User: A loop tyrosine stands out at this site on the peptidase C51 domain of Staphylococcus aureus probable autolysin SsaALP. How does this antibody Fv meet it?

Target: TPTATTGSNGNASSFNHQNLYTAGQCTWYVFDRRAQAGSPISTYWSDAKYWAGNAANDGYQVNNTPSVGSIMQSTPGPYGHVAYVERVNGDGSILISEMNYTYGPYNMNYRTIPASEVSSYAFIH

Starting antibody: VH: QVQLVQSGAEVKKPGASVKVSCKASGYTSDYNGVNWMRQAPGQGLEWMGWINIANGATTYADKFQGRVTFTLDTSISTAYMELSRLRSDDTAVYYCARLVPDEEEATKNIIWGQGTLVTVSS VL: DVVMTQSPLSLPVTLGQPASISCRSSQSVVNDDGINELHWYLQKPGQSPQLLIYEASKRVSGVPDRFSGSGSGTDFTLKISRVEAEDVGVYYCMQIRHTPYTFGQGTKLEIK

Co-folded model of the target and the binder:
């Protein structure tokens, strides 16, 4: 869970900037949600499907283990999808928040990911 | 408990405008916009468009483009729909609706206001 | 615009018997994530519409399990396994994949 808790070199400050993701999209939502949680990310990671790779290039920890505040990345469709991990439950399932999943742009929803599916996703910390 | 409460019924003459309010209670969101629908007496439902809470951007169904305006007053959790140049075939019940996310359920609820009857007659 | 066609438009049913309502869209309502953006509403007499089924087949919390939805792409079905008096009203399918969002014409369910 040690997202950029570091004031060690200024990496966190380089990500405190305007949200340039397309408004109403999953990427736009997760950028804002991370900022609200004090764990900002780059606005330049492109389509959701590229986020794990681009986050790793920027020094974020990426693995298959969720933590509260991490970003769940999946690769459905042409653009992929990202969501924010709101809670990790005792049974290994997780609660995520996301946008543009079921109800179109600008519509945020919660979803529970069963423990059996969690290891199939990438998590950006 | 979330509710959407709309303003009361209106009677208007052709050519006038009407402004219907939709106030949310028990829920606050930076997201999940307000949809507007209408239902003419004895007929089906028709989507008019929606307004995005986050930035006030609107999408209007083509049929209403140029005659309808959606606005927000976020300080009082209220959305407004204004329809101008009213005609007799605009007589309908007008509804607002919003998605209300719930952390404890995988499902989503879309909550509708009680409806506002607008009657357009000479 | 995506045209949503429901059948039947009038559905008289004997209490306790099953009911089935068809909804067909003129274009696929599957989104980029593979989700059917098709919802079912019930409007009881004198009331606002209420959501019963979302994503074609998922029940909203509190909706009895005698209601089920099925289908994908362009052809969808709502079934009620045993109709009760409280089920009377008009059922609408609605697609939200393509703007403008559109409803079917409605199916009026009545007890005969």
């Amino acid at each position: 869970t040690p997202t950029a808790t570091t004031g060690s070199n200024g990496n966190a400050s380089s990500f405190n900037h305007q949200n340039l993701y397309t408004a109403g999209q999953c990427t736009w939502y997760v950028f804002d949600r991370r900022a609200q949680a004090g764990s900002p990310i780059s606005t330049y990671w492109s389509d959701a499907k590229y986020w794990a790779g681009n986050a790793a290039n920027d020094g974020y920890q990426v693995n298959n283990t969720p933590s509260v505040g991490s970003i769940m990345q999946s690769t459905p469709g042409p653009y992929g999808h990202v969501a924010y991990v709101e809670r990790v439950n005792g049974d290994g399932s997780i609660l995520i928040s996301e946008m543009n999943y079921t109800y179109g742009p600008y519509n945020m929803n919660y979803r529970t990911i069963p423990a059996s599916e969690v290891s199939s996703y990438a998590f950006i910390h | 408990q979330v509710q959407l409460v709309q303003s009361g019924a209106e009677v208007k003459k052709p050519g006038a405008s009407v402004k219907v309010s939709c106030k949310a209670s028990g829920y606050t969101s930076d997201y999940n916009g307000v949809n507007w629908m209408r239902q003419a007496p004895g007929q089906g439902l028709e989507w008019m468009g929606w307004i995005n809470i986050a930035n006030g951007a609107t999408t209007y169904a083509d049929k209403f483009q140029g005659r309808v305006t959606f606005t927000l007053d976020t300080s009082i959790s209220t959305a407004y729909m204004e329809l101008s140049r009213l005609r007799s075939d605009d007589t309908a019940v007008y509804y607002c609706a919003r998605l209300v996310p719930d952390e404890e359920e995988a499902t989503k609820n879309i909550i509708w206001g009680q409806g506002t009857l607008v009657t357009v007659s000479s | 615009d995506v045209v949503m066609t429901q059948s039947p438009l009038s559905l008289p049913v004997t209490l306790g018997q099953p009911a089935s309502i068809s909804c067909r869209s003129s274009q696929s309502v599957v989104n980029d994530d593979g989700i059917n953006e098709l919802h079912w509403y019930l409007q009881k007499p004198g009331q606002s519409p209420q959501l019963l089924i979302y994503e074609a087949s998922k029940r909203v919390s509190g909706v009895p399990d005698r209601f089920s939805g099925s289908g994908s792409g362009t052809d969808f079905t709502l079934k009620i396994s045993r109709v009760e008096a409280e089920d009377v009203g008009v059922y609408y399918c609605m697609q939200i994949r393509h703007t403008p969002y559109t409803f079917g014409q409605g199916t009026k369910l009545e007890i005969k």

Reply: That is target Tyr106, met by heavy-chain Asn32, Trp50, Asn52 and Asn55. The light chain reaches target Tyr101, and both chains touch target Tyr103. Numbering is sequential along each chain. All structures and outcomes here are computed, not measured.

User: What about heavy-chain Tyr31 to Ile, Leu99 to Trp and Lys108 to Met?

Reply: They are predicted to be tolerated, and the parent stays. The smaller Ile31 loses target Trp28 and Met108, while the new methionine reaches target Tyr103 and Asn109, perhaps compensating.

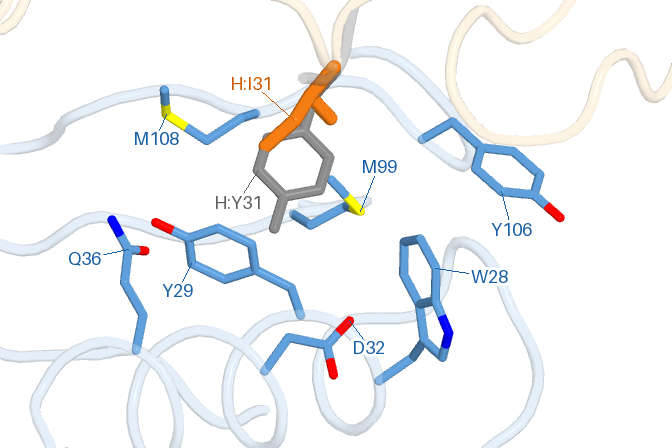
Heavy-chain Tyr31 to Ile near target Trp28, Tyr29 and Met99, with the old side chain gray, the new orange and the target blue. Only one of the repeated predictions is pictured each time, with dashes for its possible hydrogen bonds; the discussion ignores those that don't recur across predictions.

User: And heavy-chain Asn55 to Asp?

Reply: Predicted binding barely changes, so it is not kept. The similarly shaped aspartate retains the hydrogen bond to target Tyr106 and adds packing there.

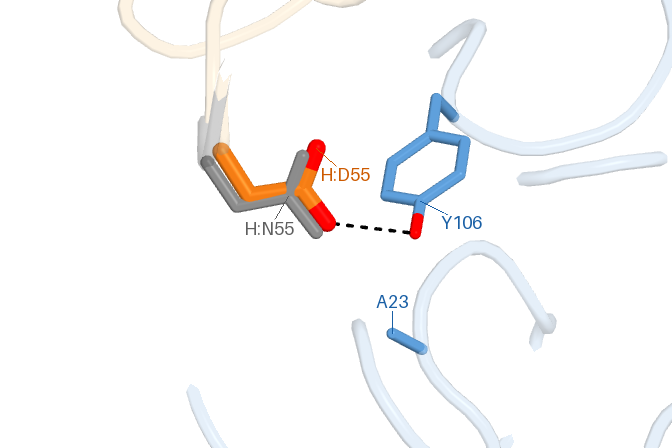
Heavy-chain Asn55 to Asp beside target Ala23 and Tyr106.

User: Heavy-chain Asn52 to Leu, Pro101 to Met and Ala106 to Val?

Reply: The modelled interaction gets far weaker. In the parent, Asn52 touches target Tyr106, and Pro101 rests against target Met108 and Tyr110. The mutant cannot be placed reliably, leaving the cause open.

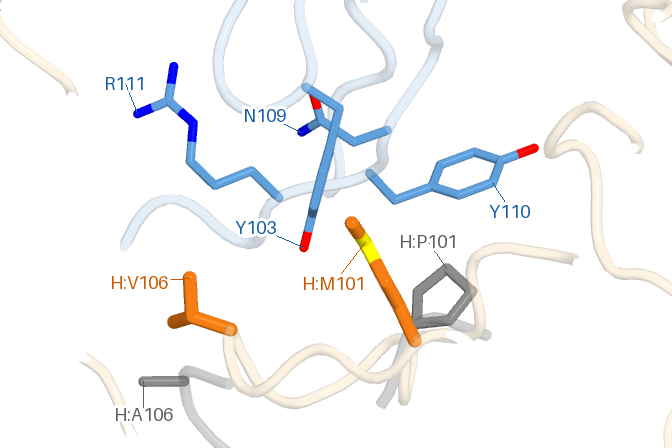
Heavy-chain Pro101 to Met and Ala106 to Val near target Tyr110, with the parent overlaid on the new pose.

User: How do heavy-chain Lys108 to Tyr and Ile110 to Val fare?

Reply: They are predicted to be tolerated, without replacing the parent. Tyr108 reaches target Tyr103 where lysine has no steady contact, but heavy-chain Asn32 and Pro101 lose packing against target Met108.

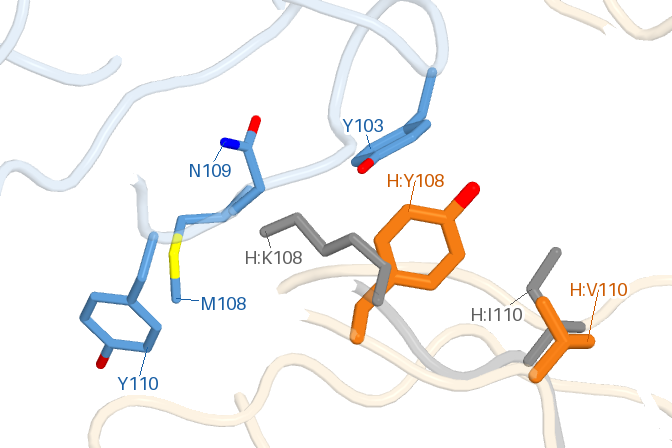
Heavy-chain Lys108 to Tyr and Ile110 to Val near target Tyr103 and Met108.

User: Heavy-chain Asn32 to Trp and Trp50 to Tyr, with light-chain Asp32 to Arg?

Reply: This is predicted to be very damaging. The parent's Asn32 hydrogen-bonds to the backbone of target Tyr106 and Met108. Tryptophan may not fit there, though no dependable pose confirms this.

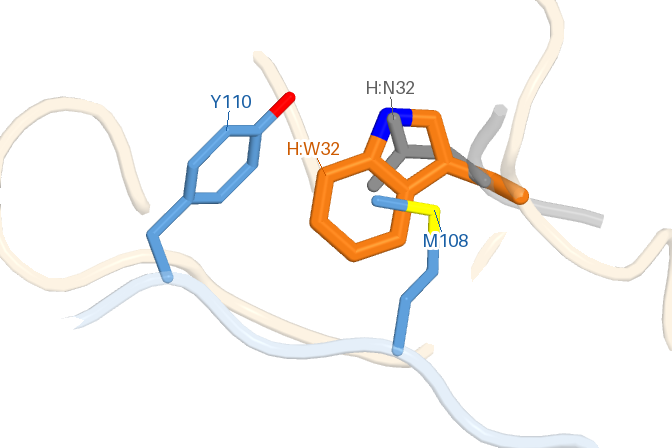
Heavy-chain Asn32 to Trp near target Met108 and Tyr110, with the parent overlaid on the new pose.

User: What of heavy-chain Trp50 to Val and Pro101 to Glu, plus light-chain Glu37 to Thr?

Reply: Predicted binding weakens sharply, and the pose is uncertain. Removing the ring against target Tyr106 could hurt, as could putting a charge beside target Met108 and Tyr110.

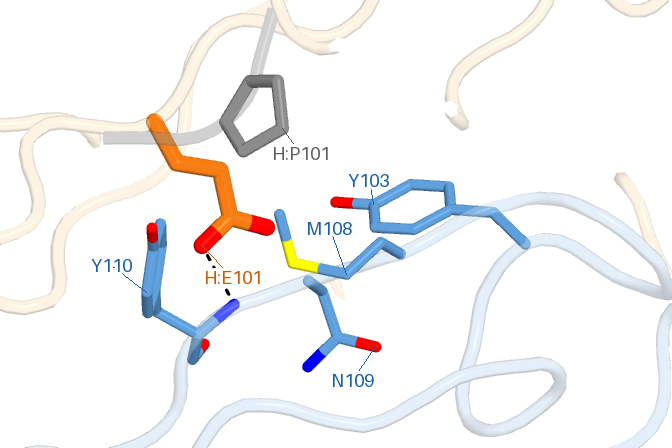
Heavy-chain Pro101 to Glu near target Met108 and Tyr110.

User: Light-chain Asn31 to Trp and Glu37 to Thr?

Reply: The modelled interaction gets weaker. Trp31 keeps the hydrogen bond to target Tyr101's backbone, and Thr37 touches target Thr102. However, light-chain Ile35 loses Tyr101, suggesting disturbed packing nearby.

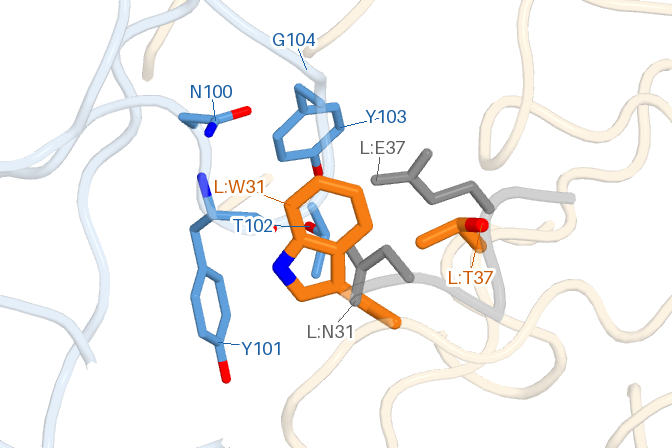
Light-chain Asn31 to Trp and Glu37 to Thr near target Tyr101 and Thr102.

User: And heavy-chain Asn32 to Met, with light-chain Asp32 to Trp and Tyr54 to Phe?

Reply: Together they are predicted to weaken binding greatly. Methionine lacks the amide that Asn32 offers the target backbone, but without a trustworthy pose, no single mutation can be blamed.

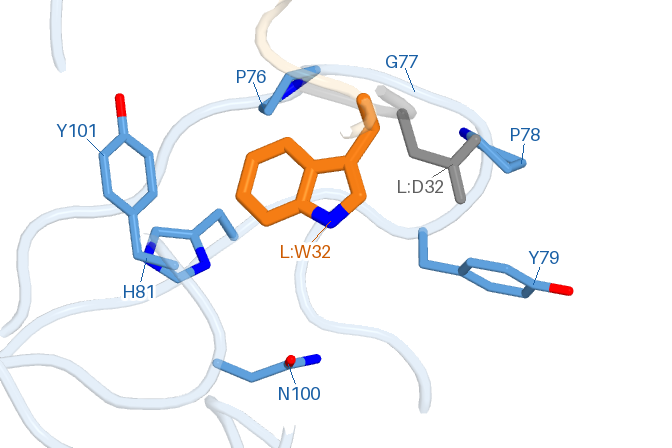
Light-chain Asp32 to Trp near target Pro76, Gly77 and Pro78.

User: Heavy-chain Asp102 to Phe alone?

Reply: It is predicted to be severely damaging, leaving no reliable pose. Asp102 only grazes target Tyr110, so contacts do not explain this. The aspartate may support the shape of CDR-H3.

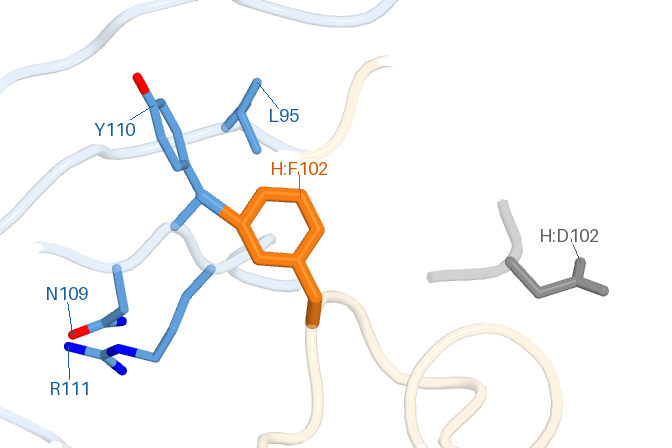
Heavy-chain Asp102 to Phe near target Tyr110, with the parent overlaid on the new pose.

User: What about heavy-chain Asn55 to Asp, with light-chain Asp33 to Tyr and Ile35 to Val?

Reply: The modelled interaction gets stronger, and this mutant becomes the parent. Asp33 touches only target Tyr101, whereas tyrosine also reaches target Pro76 and His81, ring-shaped partners suited to aromatic packing. Val35 keeps Tyr101 and adds target Thr102. Since Asp55 alone changes little, the light-chain pair probably matters.

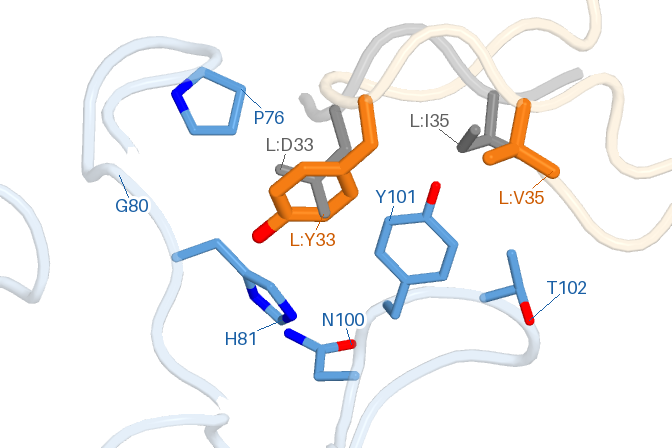
Light-chain Asp33 to Tyr and Ile35 to Val near target Pro76, His81 and Tyr101.

User: Heavy-chain Gly33 to Ser and Pro101 to Ile, plus light-chain Val35 to Phe?

Reply: Predicted binding is much weaker. Ser33 and Ile101 gain hydrogen bonds to the target backbone, but the antibody shifts. Heavy-chain Tyr31 loses target Trp28 and Met99, and heavy-chain Asn32 loses its backbone bond to target Tyr106.

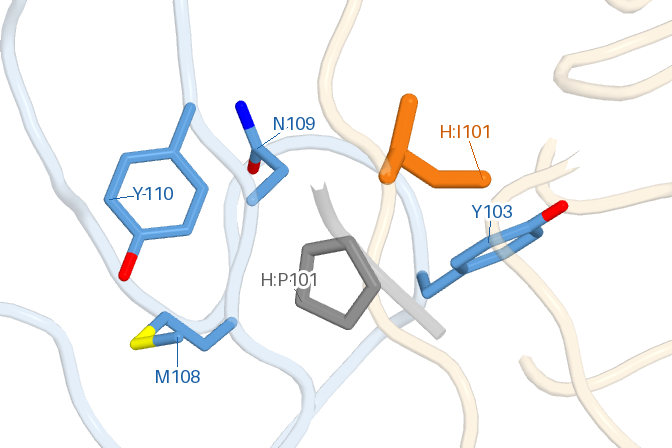
Heavy-chain Pro101 to Ile near target Tyr103 and Tyr110.

User: How about heavy-chain Asn52 to Ala and Glu103 to Tyr?

Reply: The pair is predicted to be tolerated, and is not kept. Alanine still touches target Tyr106. Tyrosine removes a like charge near target Glu86 and contacts target Arg87 and Leu95, but heavy-chain Asn32 loses its bond to Tyr106, possibly offsetting this.

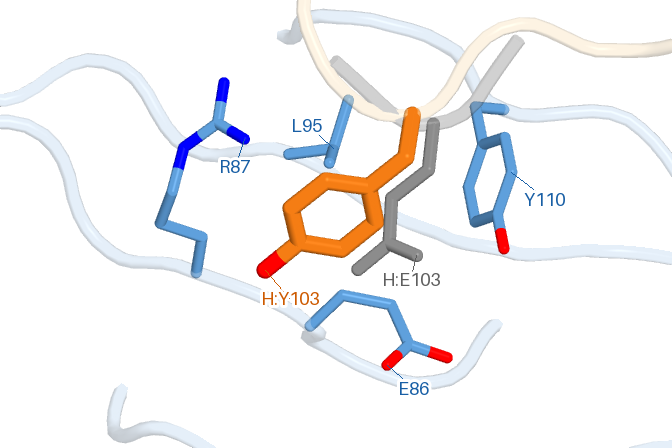
Heavy-chain Glu103 to Tyr near target Glu86, Arg87 and Leu95.

User: Light-chain Asp32 to Trp by itself?

Reply: The modelled interaction holds steady, and the parent stays. Glancing contact with target Gly77 and Pro78 becomes packing, to no evident benefit.

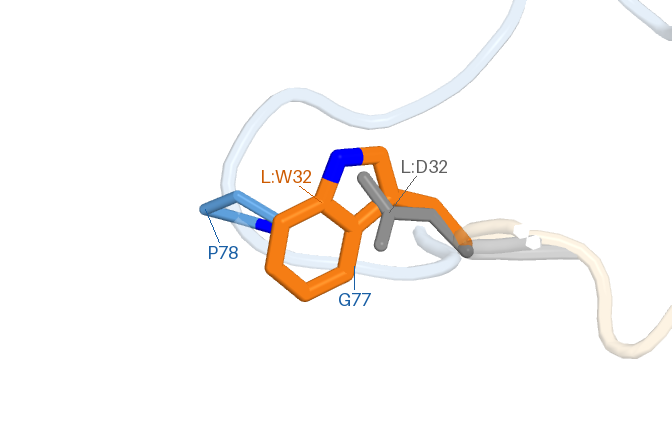
Light-chain Asp32 to Trp beside target Gly77 and Pro78.

User: Heavy-chain Asn32 to Leu, Pro101 to Trp and Ala106 to Met?

Reply: These are predicted to be highly damaging. The parent's residues lie along the target from Tyr106 to Arg111. Lost hydrogen bonding or added bulk could be responsible, but the mutant's placement is too uncertain to tell.

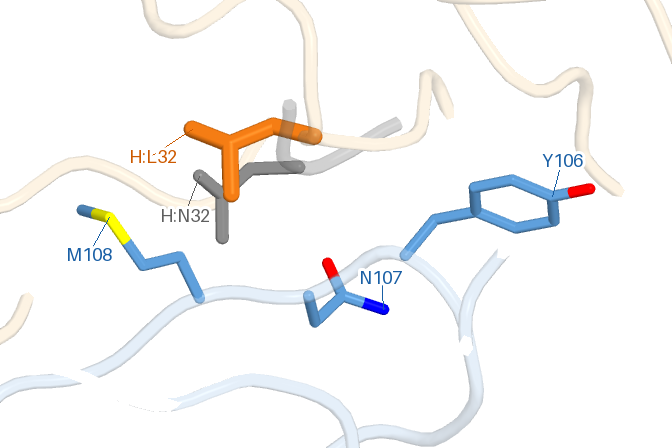
Heavy-chain Asn32 to Leu near target Tyr106, Asn107 and Met108.

User: And heavy-chain Gly33 to Asn?

Reply: It is predicted to be slightly advantageous, and is carried forward. Glycine only brushes target Asn107, whereas Asn33 hydrogen-bonds to it and to target Pro105's backbone, plausibly securing the loop.

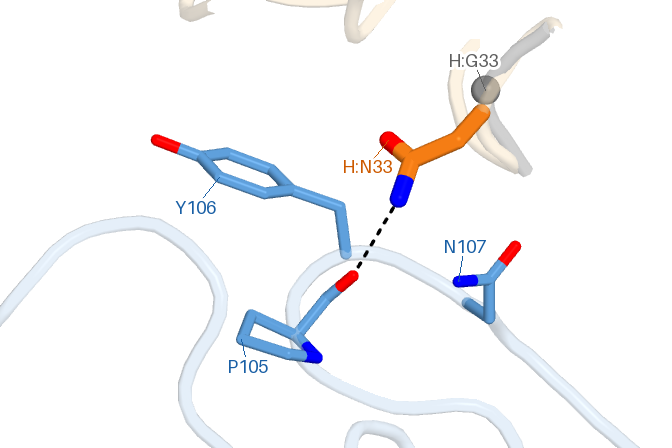
Heavy-chain Gly33 to Asn near target Pro105 and Asn107.

User: Heavy-chain Glu103 to Leu with light-chain Tyr54 to Gln?

Reply: Predicted binding is about the same, so neither is kept. Leucine removes the charge near target Glu86 but loses target Leu95. Gln54 turns a faint contact with target Tyr103 into a hydrogen bond, while light-chain His39 and heavy-chain Lys108 lose their packing there.

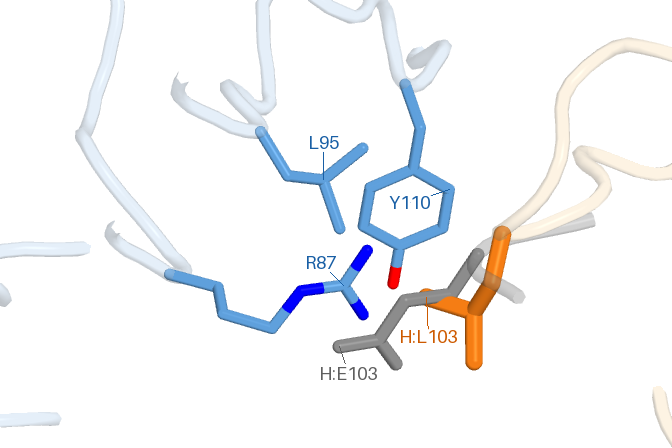
Heavy-chain Glu103 to Leu near target Leu95 and Tyr110.

User: What of heavy-chain Asp30 to Lys and Asn52 to Ala?

Reply: They are predicted to strengthen binding, and both are kept. Asp30 has no steady contact, whereas lysine forms a salt bridge with target Asp32. Ala52 stays against target Tyr106, joined by heavy-chain Ala54. Charge pairing and closer packing may both help, but neither mutation is tested alone.

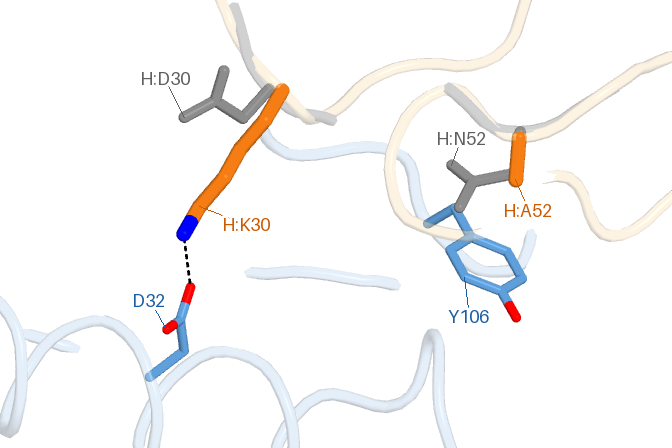
Heavy-chain Asp30 to Lys and Asn52 to Ala near target Asp32 and Tyr106.

User: Which variant ranks highest overall?

Reply: That last mutant, with predicted binding far stronger than the start's. It carries heavy-chain Lys30, Asn33, Ala52 and Asp55, and light-chain Tyr33 and Val35.

Its sequence: VH: QVQLVQSGAEVKKPGASVKVSCKASGYTSKYNNVNWMRQAPGQGLEWMGWIAIADGATTYADKFQGRVTFTLDTSISTAYMELSRLRSDDTAVYYCARLVPDEEEATKNIIWGQGTLVTVSS VL: DVVMTQSPLSLPVTLGQPASISCRSSQSVVNDYGVNELHWYLQKPGQSPQLLIYEASKRVSGVPDRFSGSGSGTDFTLKISRVEAEDVGVYYCMQIRHTPYTFGQGTKLEIK

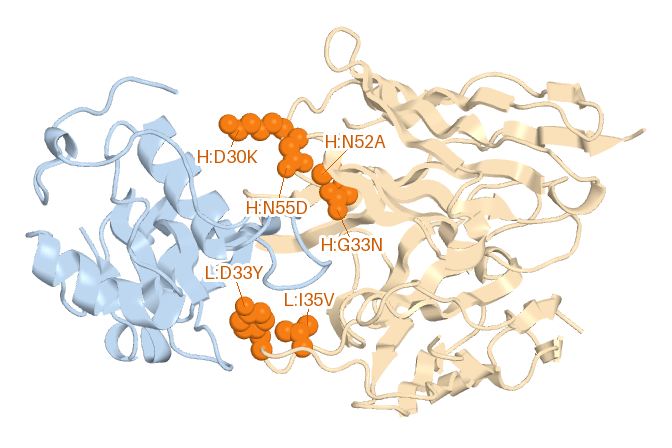
The final complex, target pale blue and antibody pale orange, with side chains that differ from the start as orange spheres.

User: So what does this target want from a binder?

Reply: The predictions favor enclosing its loop tyrosines. Target Tyr106 takes aromatic heavy-chain Trp50, small neighbors and a hydrogen bond from position 55. Target Tyr103 sits against nonpolar heavy-chain Leu99 and light-chain Ile96. Target Tyr101 takes light-chain Asn31, Val35 and Tyr33, whose ring extends to target Pro76 and His81.

They also favor amides at heavy-chain 32 and 33 for the target backbone, and a positive heavy-chain 30 facing target Asp32. Heavy-chain Tyr31 and Pro101 cover the hydrophobic surface around target Met108.

The predictions argue against phenylalanine at heavy-chain 102, and against replacing heavy-chain Asn32 or Pro101, though those two are only changed alongside other mutations. Extra aromatic bulk at the edge, as at light-chain 32, brings no predicted gain.